# Shaping a nanobody against a BON domain protein

Our target was a BON domain protein from Thalassoglobus.

Target sequence: MPNAISHETSTSKDLVRRVCRAITELGYPEHSSVKCESDGSTVTLNGKLSSFYLLQIAQAIAMEVPGVRTVVNKIEVCGKSRKSRWY

Starting nanobody, numbered sequentially rather than by an antibody scheme: QVQLQESGGGLVQSGGSLRLSCAASRNSSRISPNGWYRQAPGNQRELVASIYGDGLIIYVDSVKGRFTISRDIAENTVYLQMNSLNPEDTAVYYCKGIDQPGITTTLYWGKGTQVTVSS

This is the structural model for those sequences.
């Protein structure tokens, strides 16, 4: 007799929600513009950010979410000043 | 099959120092060690420090001024110098490495090294 005691695991939509939440919970306002998609354990990031620093943070956070093995980073960096650093 | 190998963990008294190192194995020369994360029991894994190819370095606030990340590109090795350790730094420290063909980044983790700071 088969036992039907099983619990559904996370779906791609659930993984996307968790990734996007993790990225935005860091509190960088620009990260709210990052869009996430998933296919299995691969997450694709889209959007526009003003710096490579913000892009790298979003990628690093996505890689920390349970269930993510690979990140495809399609985020564009726009408007960054590469020469002006006051501090 | 271990692609990243950490070393340098151990037991140290509060106020002490440790230096962690992480190298990619020769079979994994495409993997670039670039960071350290840590996980204390009952907590989620957290970023400690990352170093990027353009020289950008990021630290979590709780370690700024005490920890220094550095990289030996020729040896494909990343280091974490940890000074002024306190018991809250007790955790398993994981090396993070990345393999980045094009726009795709795949994350690899080391097995971790225990750091224990006694009072």
């Amino acid at each position: 007799m088969p036992n039907a005691i099983s619990h559904e695991t996370s779906t791609s939509k659930d993984l996307v929600r968790r990734v996007c939440r993790a990225i935005t919970e860091l509190g960088y306002p620009e990260h709210s513009s990052v869009k996430c998609e998933s296919d299995g354990s691969t997450v694709t990031l889209n959007g526009k950010l003003s710096s490579f620093y913000l892009l790298q943070i979003a990628q690093a956070i996505a890689m920390e979410v349970p269930g993510v093995r690979t990140v495809v980073n399609k985020i564009e960096v726009c408007g960054k000043s590469r020469k002006s650093r006051w501090y | 099959q271990v692609q990243l190998q950490e070393s340098g963990g151990g037991l140290v008294q509060s106020g002490g120092s440790l230096r962690l190192s992480c190298a990619a194995s020769r079979n994994s020369s495409r993997i670039s060690p670039n960071g350290w994360y840590r996980q204390a029991p009952g907590n989620q894994r957290e970023l400690v420090a990352s170093i990027y190819g353009d020289g950008l370095i990021i630290y979590v606030d709780s370690v700024k001024g005490r920890f220094t990340i550095s990289r030996d590109i020729a040896e494909n090795t990343v280091y974490l110098q940890m000074n002024s350790l306190n018991p809250e730094d007790t955790a398993v420290y994981y090396c993070k490495g990345i393999d980045q063909p094009g726009i795709t980044t795949t994350l690899y983790w080391g097995k971790g090294t225990q750091v224990t700071v006694s009072s």

Every structure and binding effect here was predicted by computer, not measured at the bench.

## The binder's CDR3 and CDR2 loops

We began with T106→N. When this substitution went into the binder, predicted affinity for the target held about level. It exchanged a small hydroxyl side chain in CDR3 for an amide, keeping the position polar and neutral. Neither version could be placed reliably on the target, and the starting design remained our baseline.

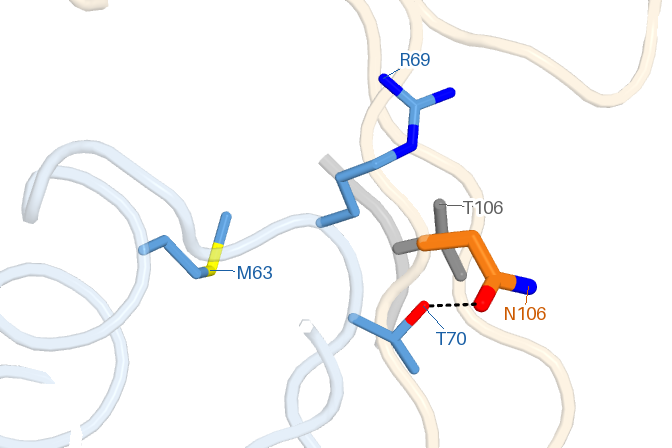
Binder substitution T106→N, with the old side chain in gray, the new one in orange, and target residues M63, R69 and T70 in blue. These views use one predicted model apiece and draw its polar contacts as dashes; the description keeps to bonds found in a majority of the models.

If I103→Y and T106→S were applied together, as in round two, modelled binding stayed roughly flat. CDR3 gained an aromatic ring at one position and lost a methyl group at the other. The binder still had no settled orientation, and neither change was kept.

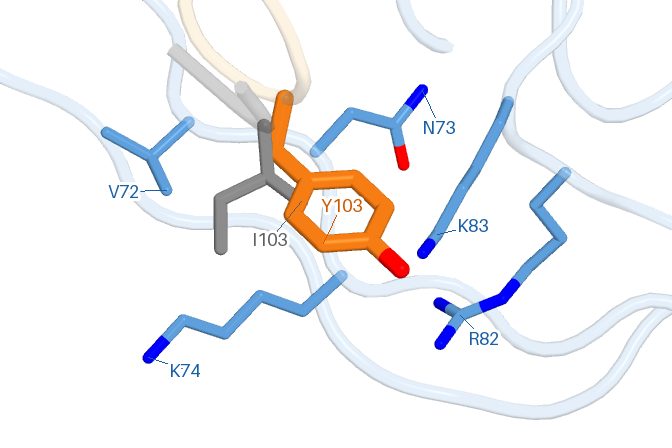
Binder substitution I103→Y, with target V72, N73, K74, R82 and K83.

The short version for round three, I58→V with T106→S, was that binding was predicted to worsen. Each substitution trimmed away a carbon, one in CDR2 and one in CDR3. With no dependable structure, we could not tell which mattered, and the baseline stood.

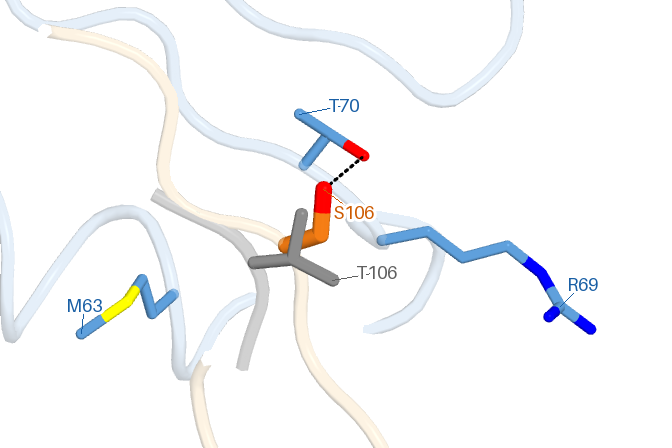
Binder substitution T106→S, with target M63, R69 and T70.

Round four paired Y52→S with T106→E, which seemed to hurt predicted binding. The binder lost an aromatic ring in CDR2 and gained a negative charge in CDR3. Either could have been costly, but its placement was too uncertain to say. Both were dropped.

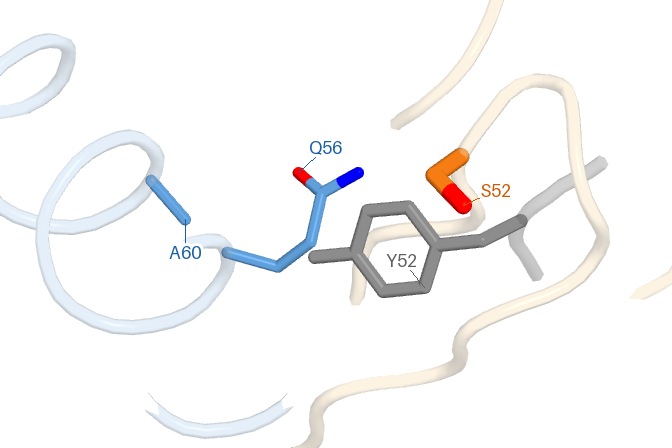
Binder substitution Y52→S, with target Q56 and A60.

In round five, T105→E against this target was computed to be unfavorable. Because it came alone, we could infer that this CDR3 position suited a short, neutral threonine better than a long, charged glutamate. No trustworthy contacts showed why, and the threonine stayed.

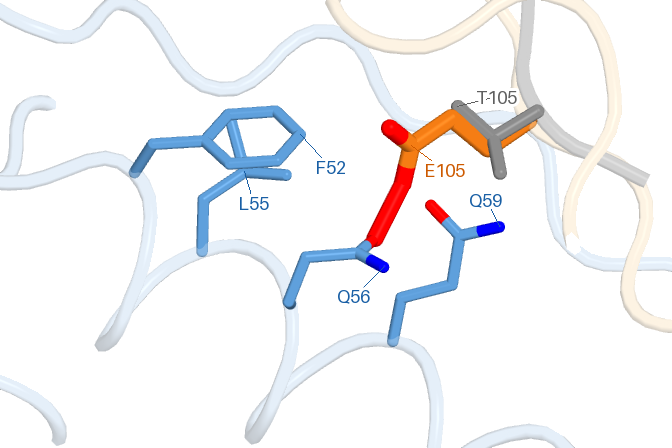
Binder substitution T105→E, with the old binder laid onto the new pose and target F52, L55, Q56 and Q59 drawn.

When round six put Y52→I, I58→A and Y108→D into the binder, predicted affinity fell. These removed aromatic rings from both loops, shortened a hydrophobic side chain in CDR2 and added an acid to CDR3. Losing so much nonpolar surface may have hurt, though neither complex was well defined. We kept the baseline.

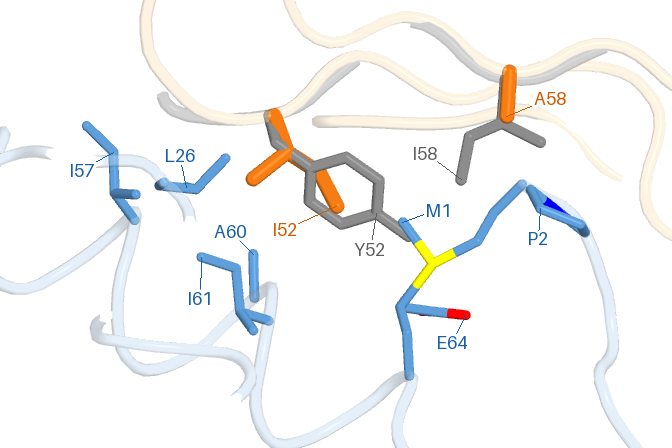
Binder substitutions Y52→I and I58→A, with the old binder laid onto the new pose and target M1, P2, L26, I57, A60, I61 and E64 drawn.

If L107→F was applied, as in round seven, expected binding went down. Phenylalanine kept this CDR3 position hydrophobic but made it larger and more rigid. That hinted at a problem of size or shape, without a firm structure to confirm it, and the leucine stayed.

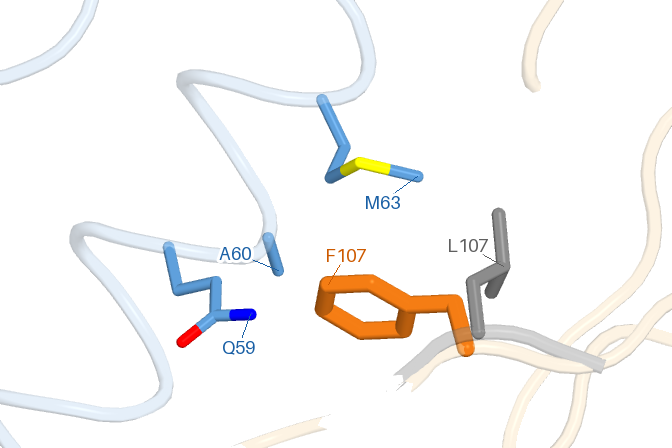
Binder substitution L107→F, with the old binder laid onto the new pose and target Q59, A60 and M63 drawn.

Round eight tried L107→D, and the short answer was that binding was predicted to weaken. Aspartate offered a shorter side chain, but with a charge that is expensive to take out of water. The binding geometry remained unresolved, so that explanation was only a guess, and the baseline was unchanged.

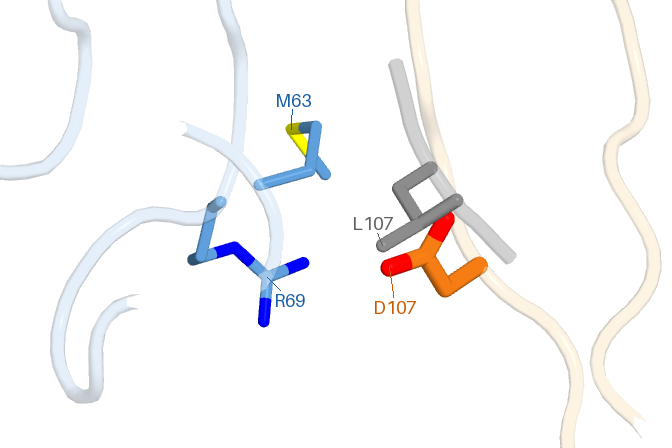
Binder substitution L107→D, with target M63 and R69.

Round nine combined D54→E, T104→Y and L107→Y, which appeared to harm modelled binding. The CDR2 acid grew longer while CDR3 took on bulky tyrosines. No convincing arrangement emerged to separate their effects, and none was carried forward.

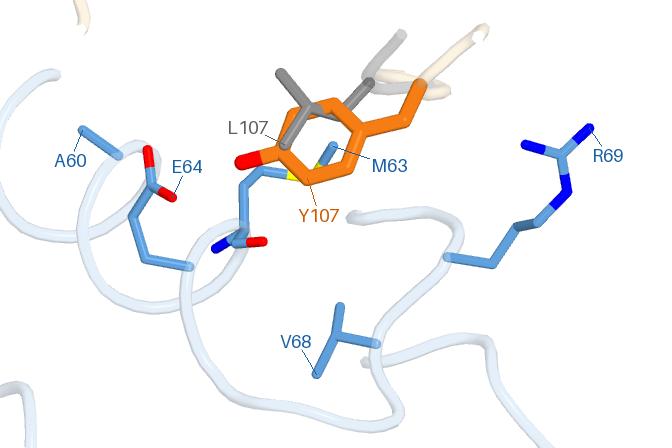
Binder substitution L107→Y, with target A60, M63, E64, V68 and R69.

## Around binder position 56

For L56→F in round ten, the prediction against the target was favorable. With leucine at this CDR2 position, the binder had lacked a clear docking site. With phenylalanine it had one, and the ring lay against target Y53, I57 and A60.

Those residues, spaced three or four apart, formed a largely hydrophobic stripe along one face of a helix. A broad, flat ring plausibly covered that stripe better than leucine could. The F56 design became the baseline.

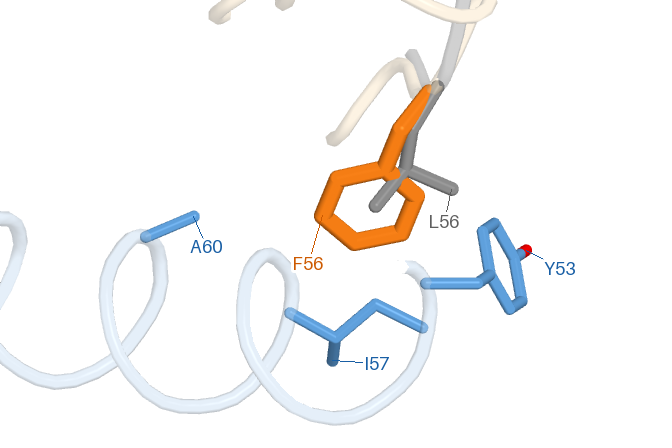
Binder substitution L56→F, with the old binder laid onto the new pose and target Y53, I57 and A60 drawn.

When F56→N and Q100→D went into the binder in round eleven, predicted affinity fell sharply. Beforehand, binder F56 had rested on target Y53, I57 and A60, while Q100 in CDR3 only grazed target Q59. Afterward, the binder could no longer be positioned with confidence.

Replacing the ring with a small polar amide was the natural suspect, although the new acid could also have contributed. We kept F56 and Q100.

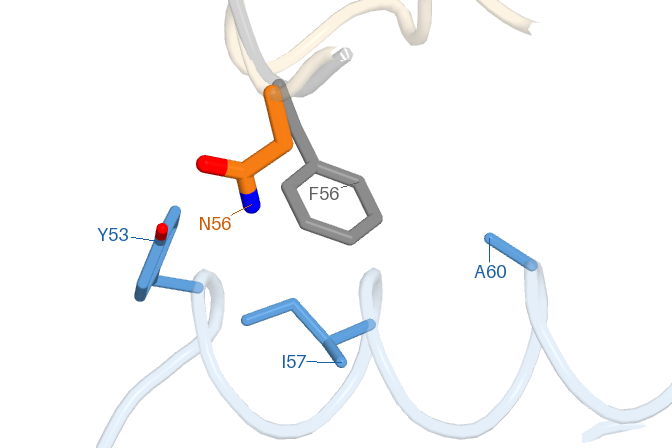
Binder substitution F56→N, with the variant laid onto the earlier design's pose and target Y53, I57 and A60 drawn.

## CDR3 beside target R69

If L107→A was applied, as in round twelve, computed binding went up. The leucine had leaned on target M63 and R69, with its backbone hydrogen-bonded to the backbone of R69. Alanine gave up the packing but kept that link and added further hydrogen bonding from its backbone to R69. Next door, binder T106 gained a hydrogen bond to target T70.

The smaller side chain may have let the CDR3 main chain settle against the target where a loop ran into a strand. That reading fitted the earlier setbacks with bulky or charged replacements. A107 joined the baseline.

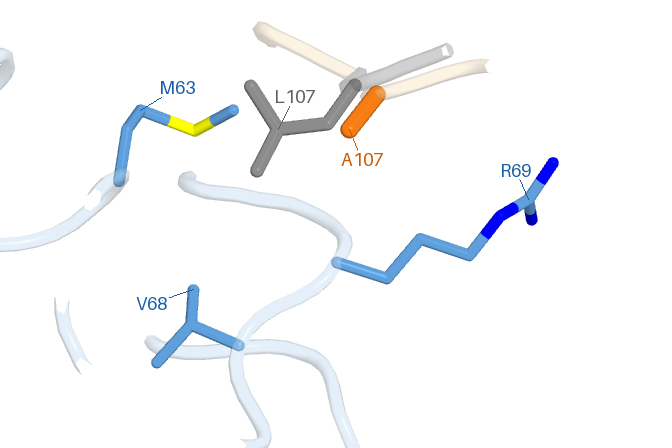
Binder substitution L107→A, with target M63, V68 and R69.

## Across the binder's three loops

The short version for round thirteen, S32→N with D54→F and D99→E, was that binding was predicted to improve greatly. Binder positions 32 in CDR1 and 99 in CDR3 made no lasting contact with the target, before or after. D54 in CDR2 had made none either, but F54 nestled against target Y53, Q56 and I57.

An unengaged acid had thus become another ring on the target helix, able to bury aromatic and aliphatic surface. That made F54 the likeliest contributor, though it was never tested alone. All three substitutions entered the baseline.

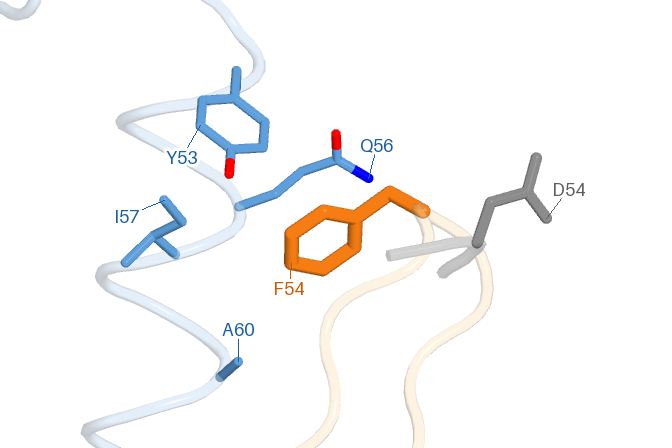
Binder substitution D54→F, with target Y53, Q56, I57 and A60.

Round fourteen brought S29→P, which seemed to make little difference to predicted binding. Proline can stiffen a loop, but neither residue at this CDR1 position engaged the target consistently. The serine stayed.

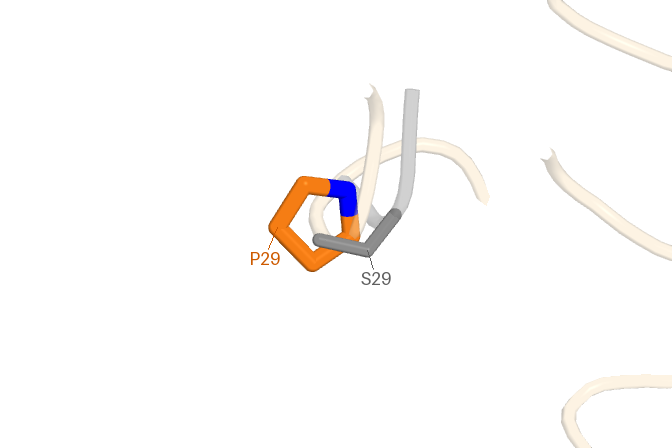
Binder substitution S29→P, with no target residue close enough to be drawn.

## CDR3 around target M63

In round fifteen, I98→L with P101→R was computed to be favorable against the target. Binder residue 98 only brushed target M63 in either form, and residue 101 had no persistent partner as proline or arginine. Elsewhere, binder Y52 gained a hydrogen bond to the backbone of target A60, and binder K96 to that of target M63. Binder L47 lost its packing against target E64.

The substituted residues' own contacts did not explain the result. A change in CDR3 shape may have reseated the binder. Both substitutions were carried forward, with no way to divide the credit.

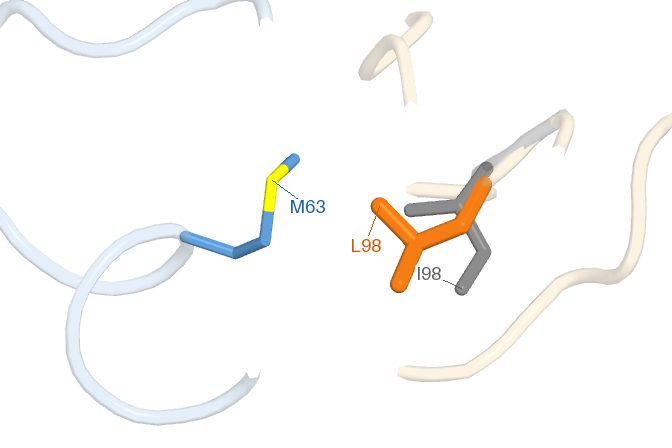
Binder substitution I98→L, with target M63.

When round sixteen put A107→Y into the binder, predicted affinity dropped. Tyrosine retained alanine's backbone hydrogen bonding to target R69, pressed against target M63, V68 and R69, and hydrogen-bonded to the V68 backbone. Binder T106 regained its bond to target T70, which had lapsed, while binder K96 lost its bond to the target M63 backbone.

So added contact did not guarantee a better design. Accommodating the ring may have disturbed the fit nearby, in keeping with alanine's advantage over leucine and the poor showing of phenylalanine. A107 stayed.

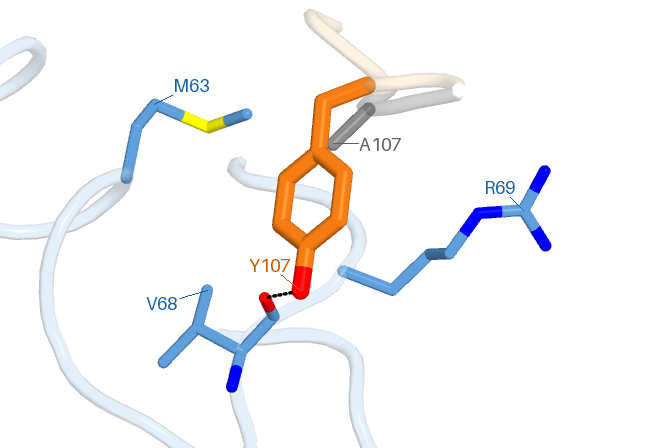
Binder substitution A107→Y, with target M63, V68 and R69.

## The whole interface

The best design overall came from round fifteen, and it was predicted to bind far better than the start, with a confidently modelled interface. It carried S32→N, D54→F, L56→F, I98→L, D99→E, P101→R and L107→A.

Final sequence: QVQLQESGGGLVQSGGSLRLSCAASRNSSRINPNGWYRQAPGNQRELVASIYGFGFIIYVDSVKGRFTISRDIAENTVYLQMNSLNPEDTAVYYCKGLEQRGITTTAYWGKGTQVTVSS

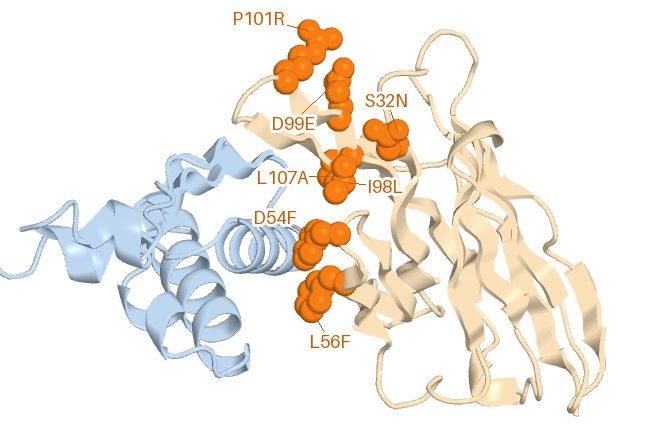
The whole final complex, with the target in pale blue, the binder in pale orange, and side chains that differ from the start as orange spheres.

So what did this target want from a binder? Along its helix, the predictions favored aromatic side chains in CDR2. In the final complex, binder F54 covered target Y53, Q56, I57 and A60, while F56 now sat on target A60 and I61.

Around target E64, they favored hydrogen-bond donors and a positive charge. Binder Y37 in the framework, S50 and Y52 hydrogen-bonded to that acid, K96 formed a salt bridge with it, and I58 lay alongside. Y52 and K96 also reached the helix backbone. These residues were present from the start, so their case rested mainly on the modelled structure.

Along the target's strand and adjoining loop, the predictions favored main-chain pairing: binder I103 with target N73, T105 with target V71, and A107 with target R69. Hydrophobic I103 also lay against target V72, compact T105 hydrogen-bonded to target Q59 and touched target M63, and T106 rested on target R69. Position 107 did best small and uncharged.

The predictions argued against bulk or an acid at binder position 107, and against glutamate at 105. More tentatively, since those changes came in groups, they argued against losing the rings at 52 and 56 or shortening I58. What they favored was aromatic cover on the helix, polar partners for target E64, and room for the CDR3 backbone to lie against the target.